The binder covered a patch of β-strands and loops on a glutathione peroxidase from Pseudomonadota. The strands offered hydrophobic side chains interspersed with lysines, and the loops added further positive charge and exposed backbone. Every structure and binding effect described here was computed, and none was measured.

Target sequence: MNDTATLPPLPDRLSIDPSSPFHNRDVFQREIGIRFNDKDRYDVEEYCLSEGWIKVAAGKTLDRRGKPMLIKLKGKVEAFYK

Starting minibinder, 79 residues: SPSLEEIRRQLRFLRDIIAELEQLKADYVAEAARNPGDPGEIARVLAEMRRDLAALERLFAQWERAEREEIERRRRNGQ

A model of the two together, with the target as the first chain:
Amino acid sequence: MNDTATLPPLPDRLSIDPSSPFHNRDVFQREIGIRFNDKDRYDVEEYCLSEGWIKVAAGKTLDRRGKPMLIKLKGKVEAFYK
Amino acid sequence: SPSLEEIRRQLRFLRDIIAELEQLKADYVAEAARNPGDPGEIARVLAEMRRDLAALERLFAQWERAEREEIERRRRNGQ
């Protein structure tokens, strides 16, 4: 049962990559905003609130598995439903 | 193969993220100086940031080489 007034809290760690163990399809039913160091971000691939980081793609560069190379940026992270 | 425009977009993007990571590292060092925690944790975080910066600098250098080669290729072909 899904109630907008009682939306589940966003997880501590979340990835947009469906193959990640930190992917959660249920939270993506609603648009999610990320703020990093008090600025809106639109390029976030993964976040972790407790550890205080986001991961962003390093352009078009691919890692050794053919996936976007991700760079961890440590800082203040806020996640919220829009 | 990427166009000169695409190569230059990648160079700008990498320069910006390198600058952002350098600033985040400086901020981390300043915070650690104000509020010292576990020295091992601080050393580990800084080592990770230095490794990431080095990787980004190497990637930037690769795209710089690609730019030089593309400029030379166009000159040889009368572009």

On the target, the strands carried Phe36 and the run from Ile71 to Lys74, while the loops carried Arg41, Ala58 to Thr61, and Met69. The binder laid two helices across this surface. Each mutant was compared with the reference, the best design up to that point, which at first was the starting design.

The first mutant, E20I, replaced Glu20 in binder helix 1, which formed a salt bridge with target Arg41. It showed a large loss of predicted affinity. No reliable bound arrangement emerged, so new contacts could not be read. Isoleucine has no charge to offer an arginine, and the missing salt bridge was the likely cause.

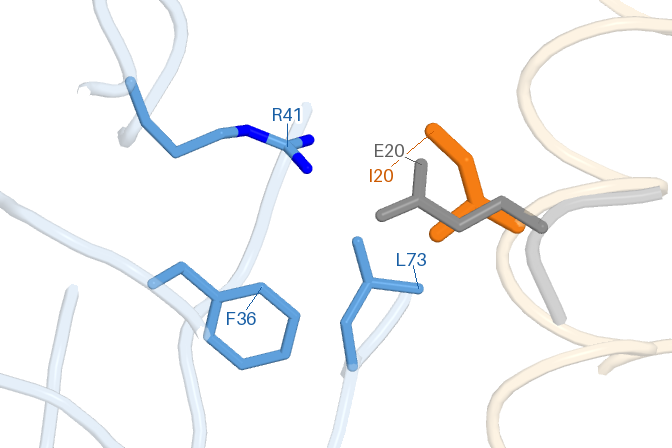
E20I on the reference pose, with the old side chain gray, the new one orange, and target Phe36, Arg41 and Leu73 blue. In every panel, a dashed line is a polar contact in that particular model; only those that persist from model to model count as bonds in the text.

E20V/L24F changed the same glutamate along with binder Leu24, which rested against target Phe36 and Leu73. The binder's modelled hold loosened greatly, and its placement became uncertain. Losing the Arg41 pairing again could have been enough, so the effect of the bulkier phenylalanine remained unknown.

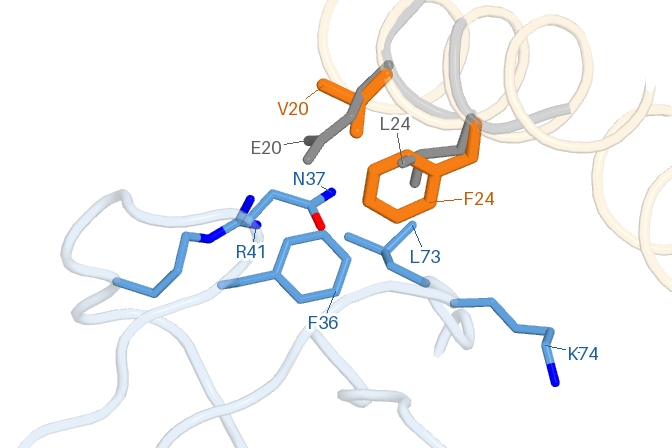
E20V/L24F on the reference pose, near target Phe36, Arg41 and Leu73.

F13H/I17L altered two helix 1 residues: Phe13, which lay against target Gly59, and Ile17, which touched target Ile71. The prediction was a far worse binder, with no trustworthy complex. Histidine is smaller and more polar than phenylalanine, and leucine branches differently from isoleucine, but there were no contacts to explain the loss.

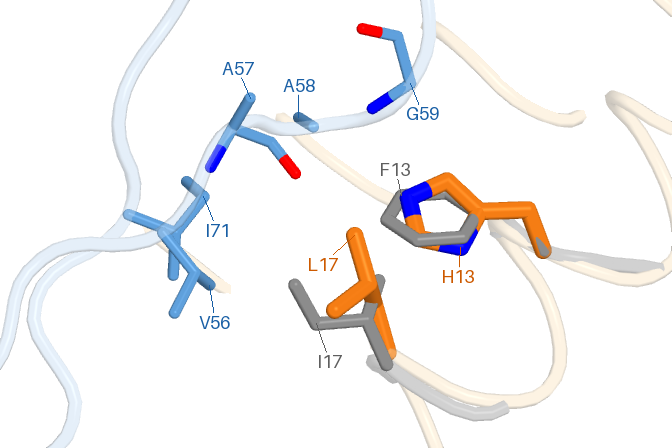
F13H/I17L on the reference pose, near target Val56 to Gly59 and Ile71.

F13W/L24M/E48R/D52T involved both helices. Besides Phe13 and Leu24, it replaced Glu48 of helix 2, salt-bridged to target Lys72, and Asp52, which grazed that lysine. Predicted binding worsened sharply, and the binder found no definite position. Arginine facing a lysine plausibly caused repulsion, although the other replacements may have contributed.

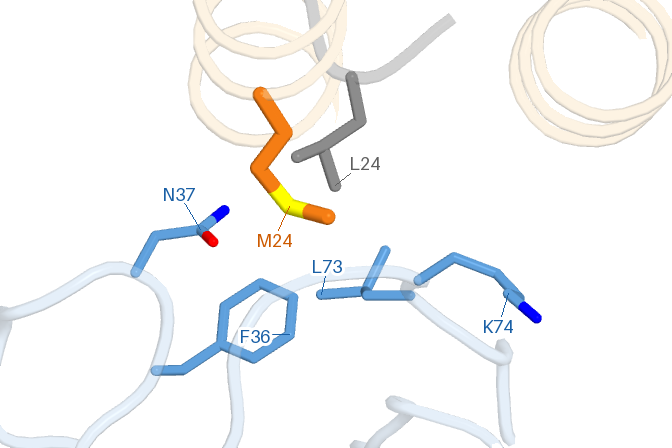
L24M beside target Phe36, Asn37, Leu73 and Lys74.

In E6W/E48D, binder Glu6, which only brushed target Lys60, became tryptophan, and the acid paired with target Lys72 was shortened. The computed verdict was a severely impaired binder, without a dependable bound structure. Aspartate kept the charge but perhaps lacked the reach; alternatively, the large indole may have been hard to accommodate.

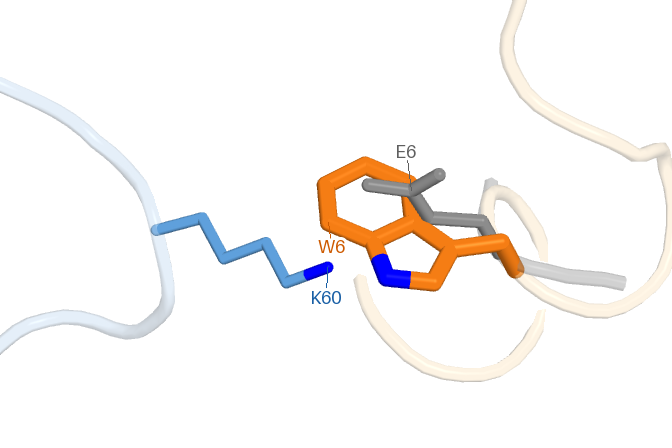
E6W on the reference pose, beside target Lys60.

Q10H/F13Y/I17L/D52G replaced binder Gln10, which leaned on target Lys60 and hydrogen-bonded to its backbone, together with the residues beside target Gly59, Ile71 and Lys72. Predicted affinity fell steeply, and the complex was poorly defined. Glycine may have destabilized helix 2, or histidine may have missed the backbone bond, but neither effect was isolated.

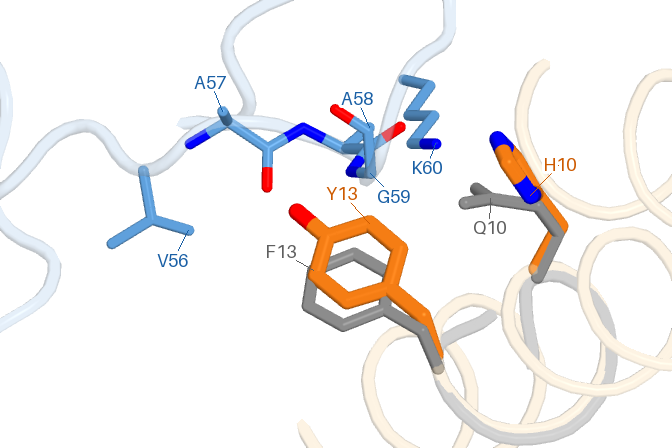
Q10H/F13Y on the reference pose, along target Val56 to Lys60.

I17H/E48L put a polar ring where binder Ile17 met target Ile71, and a hydrocarbon where binder Glu48 met target Lys72. The expected hold on the target became far looser, with no settled docking. Each replacement mismatched the chemistry of its partner, so either could have been responsible.

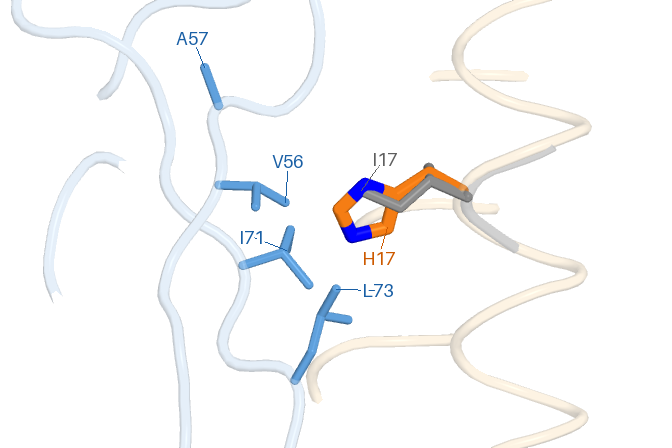
I17H on the reference pose, near target Val56, Ala57, Ile71 and Leu73.

F13D exchanged only the binder ring that covered target Gly59. This gave a worse binder in the prediction, though the drop was smaller than the preceding ones. The new contacts were uncertain. Glycine leaves its backbone open to a flat ring, and a short, charged aspartate probably could not supply such cover.

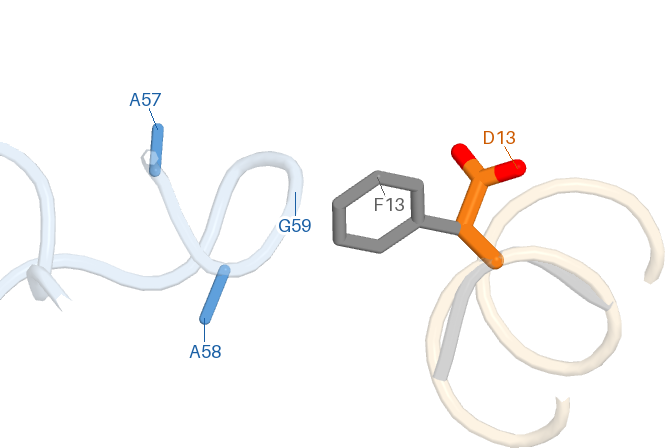
F13D on the reference pose, beside target Ala57, Ala58 and Gly59.

V45D placed an acid in helix 2, where Val45 touched target Lys74. Predicted binding improved greatly, and this mutant became the reference. Asp45 kept the contact and added a salt bridge, while binder Tyr28 also settled against Lys74. The likely lesson was that valine could meet only the lysine's hydrocarbon stem, whereas aspartate also answered its charged tip.

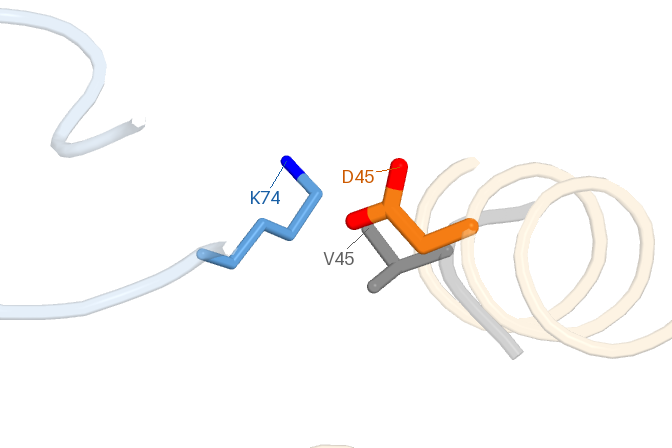
V45D beside target Lys74.

With Asp45 carried forward, L24M/E48Y changed the leucine against target Phe36 and Leu73 and the glutamate that lay along target Lys72 and paired with it. The verdict was a heavily impaired binder, which the prediction could not place securely. Tyrosine could not preserve the salt bridge, and flexible methionine may also have fitted the hydrophobic patch less well.

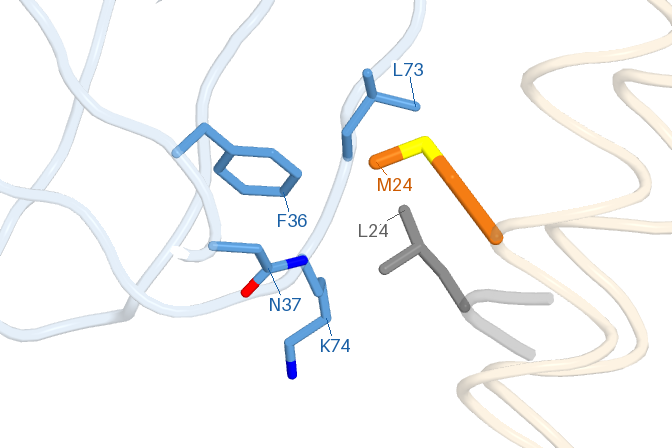
L24M among target Phe36, Asn37, Leu73 and Lys74.

E6I/A55L replaced binder Glu6, which in this reference formed a salt bridge with target Lys60, and Ala55 of helix 2, which touched target Met69. Predicted affinity stayed about level, and neither replacement was kept. Ile6 made no lasting contact, while Leu55 still met Met69. Either both positions were tolerant, or a loss at one offset a gain at the other.

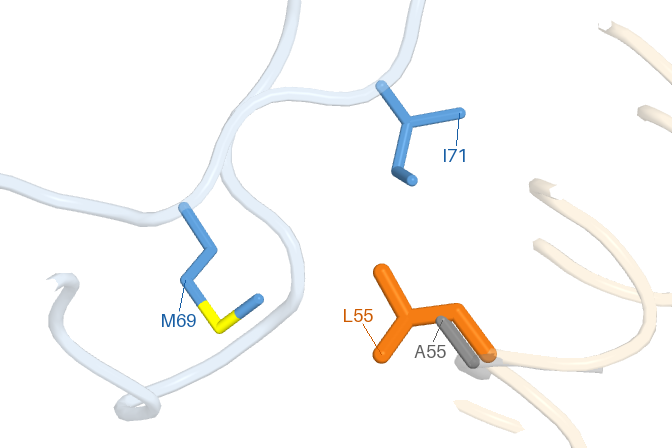
A55L near target Met69 and Ile71.

Q10W/F13A enlarged the residue bonded to the backbone of target Lys60 and removed the ring now spread over target Ala57, Ala58 and Gly59. The modelled hold slackened greatly. Trp10 lay against Gly59 and Lys60 without the hydrogen bond, and Ala13 had no steady partner. Binder Ile17 gained contact with target Val56 and Ile71, but binder Tyr28 left Lys74. The new packing apparently could not make up for the lost bond and ring.

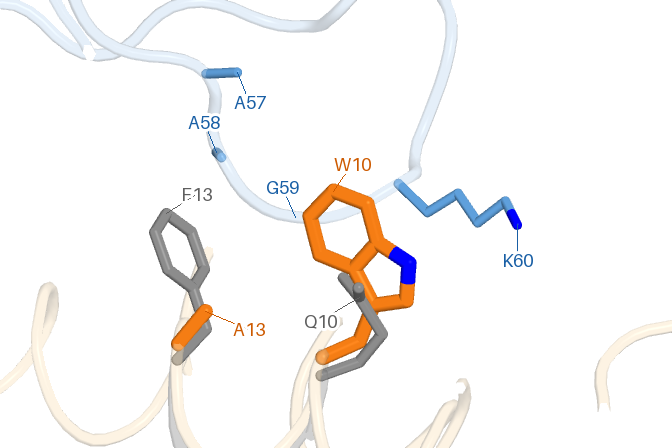
Q10W/F13A along target Ala57 to Lys60.

E6Y/I17A/L21W/M49K replaced the acid paired with target Lys60 and the methionine resting on target Lys74. It also changed binder Ile17, now just skimming target Val56, and Leu21, in light contact with target Ile71 to Leu73. A much worse binder was predicted, with no clear binding geometry. Lysine beside Lys74 may have been repelled, and the redistribution of bulk could have disturbed helix packing.

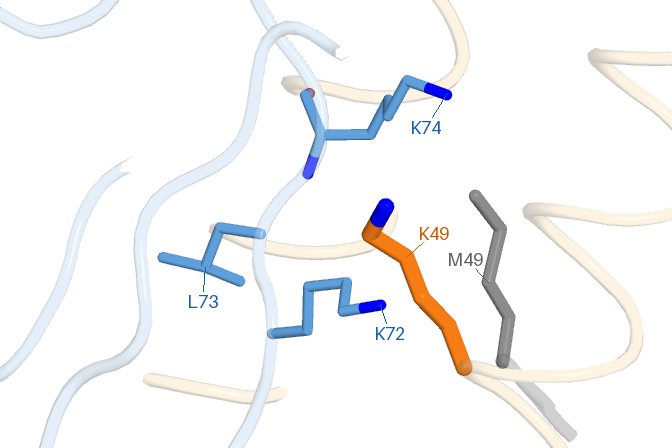
M49K near target Lys72, Leu73 and Lys74.

D52E/L59Y enlarged two helix 2 residues: Asp52, now against target Ile71, and Leu59, against target Thr61. Computed binding deteriorated badly, leaving no credible complex to inspect. Crowding was one possibility, but it could not be traced to either position.

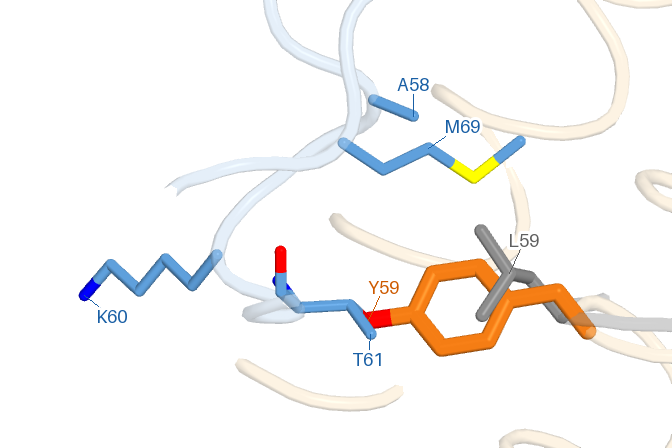
L59Y on the reference pose, near target Ala58, Lys60, Thr61 and Met69.

L21W/E48Q put tryptophan where binder Leu21 skimmed the target strand, and neutralized the partner of target Lys72. The predicted verdict was a greatly impaired binder of uncertain placement. Glutamine has nearly the shape of glutamate, which suggested that charge mattered, but the bulky tryptophan had also appeared in an earlier large loss.

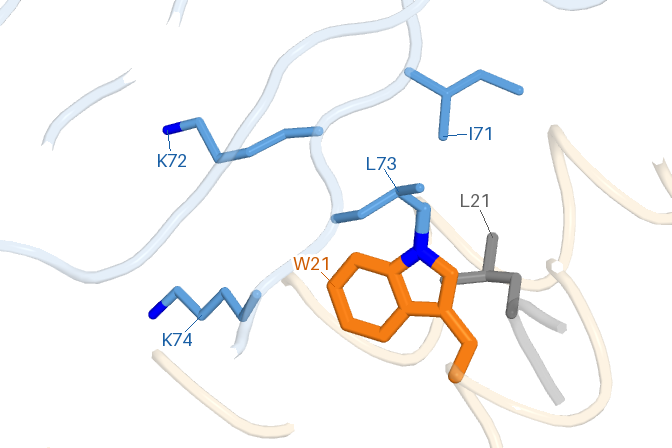
L21W beside target Ile71 to Lys74.

F13H/E41K changed the ring over target Ala57 to Gly59 and reversed the charge of binder Glu41, a helix 2 residue with no persistent target contact. Predicted affinity rose, and the mutant became the reference. His13 hydrogen-bonded to the backbone of Ala57 and Gly59, and binder Leu21 came to rest on target Leu73. Lys41 sat near target Lys74, normally an unfavorable pairing. The backbone bonds were thus the more obvious explanation, yet histidine was never tried alone and had fared poorly in F13H/I17L.

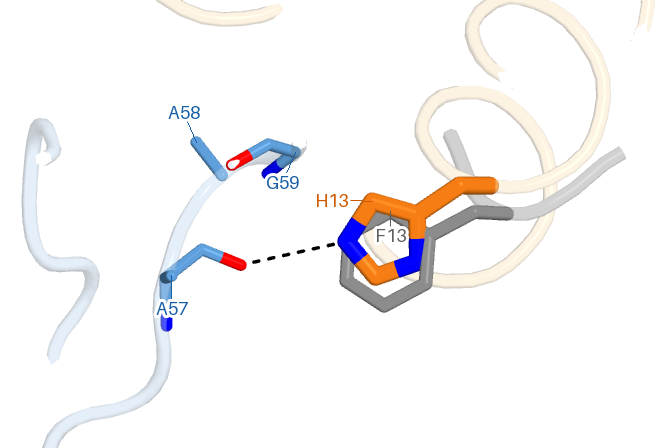
F13H beside target Ala57, Ala58 and Gly59.

L56F, made with His13, Lys41 and Asp45 in place, enlarged a helix 2 leucine nestled against target Met69 and Ile71. The computed hold weakened drastically, and no convincing bound structure remained. Since this lone replacement preserved hydrophobicity, the likely problem was shape, with the rigid ring too large for the space.

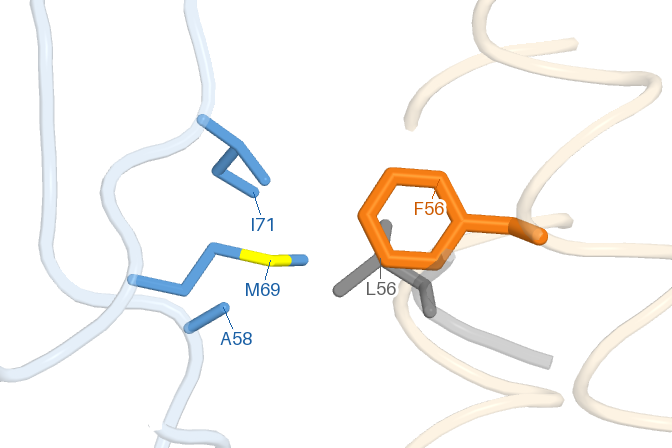
L56F on the reference pose, near target Ala58, Met69 and Ile71.

Q10E/H13F/I17L/D52S changed the binder residues bonded to the target backbone at Lys60, Ala57 and Gly59. It also replaced Ile17, in faint contact with target Val56 to Ala58 and Ile71, and Asp52, which lay on Ile71. The result was a better predicted binder and a new reference. Glu10 kept the Lys60 backbone bond and touched Gly59 and Lys60, Phe13 covered Ala58 and Gly59, Leu17 reached target Leu73, and Ser52 stayed on Ile71. Binder Leu59 gained target Met69, while binder Leu14, Leu21 and Tyr28 lost their respective contacts with Ala58, Leu73 and Lys74. An acid near Lys60 and a neutral residue on Ile71 may both have helped, but no replacement could be credited alone. I17L had appeared in two large losses, so any benefit from it probably depended on context.

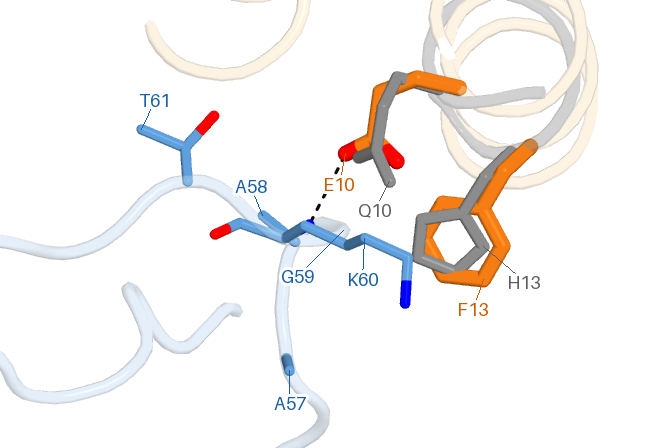
Q10E/H13F along target Ala57 to Thr61.

E10P/L59F replaced the glutamate bonded to the backbone of target Lys60 and the leucine against target Thr61 and Met69. Predicted binding worsened, and the reference stood. Pro10 scarcely reached Lys60. Phe59 kept the leucine's partners and added target Ala58, and binder Tyr28 regained target Lys74, but binder Trp63 lost its hydrogen bond to Thr61. The lost hydrogen bonds, perhaps with helix strain from proline, seemed to outweigh the extra packing.

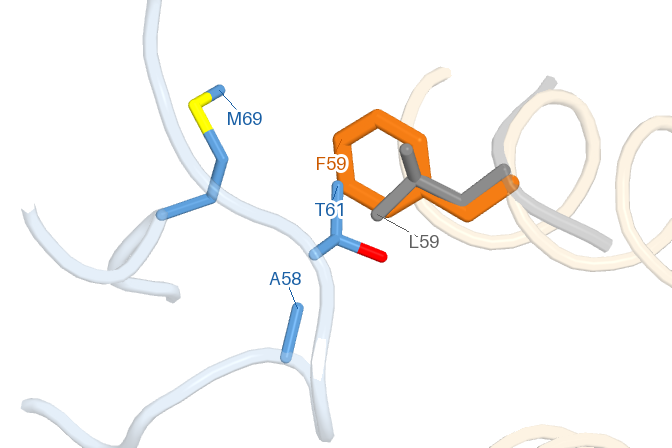
L59F near target Ala58, Thr61 and Met69.

The best design of the series therefore carried Q10E/I17L/E41K/V45D/D52S, with phenylalanine back at position 13. It was predicted to bind far better than the start, and its interface was modelled with confidence.

Final sequence: SPSLEEIRRELRFLRDLIAELEQLKADYVAEAARNPGDPGKIARDLAEMRRSLAALERLFAQWERAEREEIERRRRNGQ

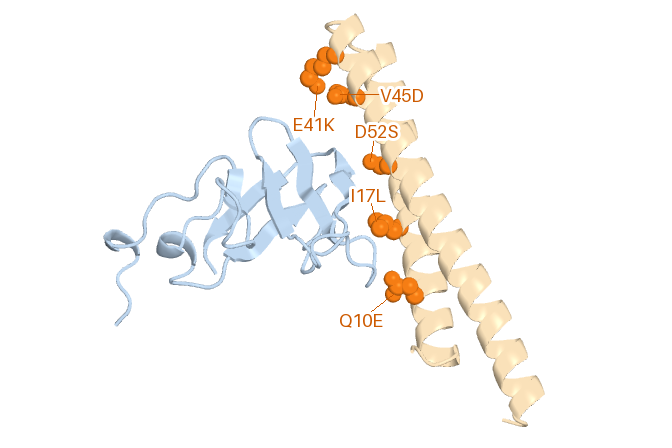
The final complex, with the target pale blue, the binder pale orange, and side chains that differ from the start as orange spheres.

Overall, the predictions favored acids facing the target's positive charges: binder Glu20 at Arg41, Asp45 at Lys74, and Glu48 at both Lys72 and Lys74. Single replacements supported the first two, whereas Glu48 was only changed in combination, always with a large predicted loss. Alongside these, they favored medium-sized hydrophobic residues, with binder Leu17 on target Leu73, Leu24 on Phe36 and Leu73, Met49 on Lys74, Leu56 on Ile71, and Leu59 on Thr61 and Met69, plus a small serine at position 52 against Ile71. The target loop from Ala58 to Thr61 was best served by a backbone hydrogen bond from Gln10 or Glu10, a phenylalanine or histidine ring at binder position 13, and a hydrogen bond from binder Trp63 to Thr61.

The predictions argued most directly against removing the acid at binder position 20, trading the ring at 13 for aspartate, and putting phenylalanine at 56. Less certainly, because these came with other replacements, they disfavored proline or tryptophan at 10, tryptophan at 21, aromatic rings at 59, and positive charge at 48 or 49, opposite the target's lysines.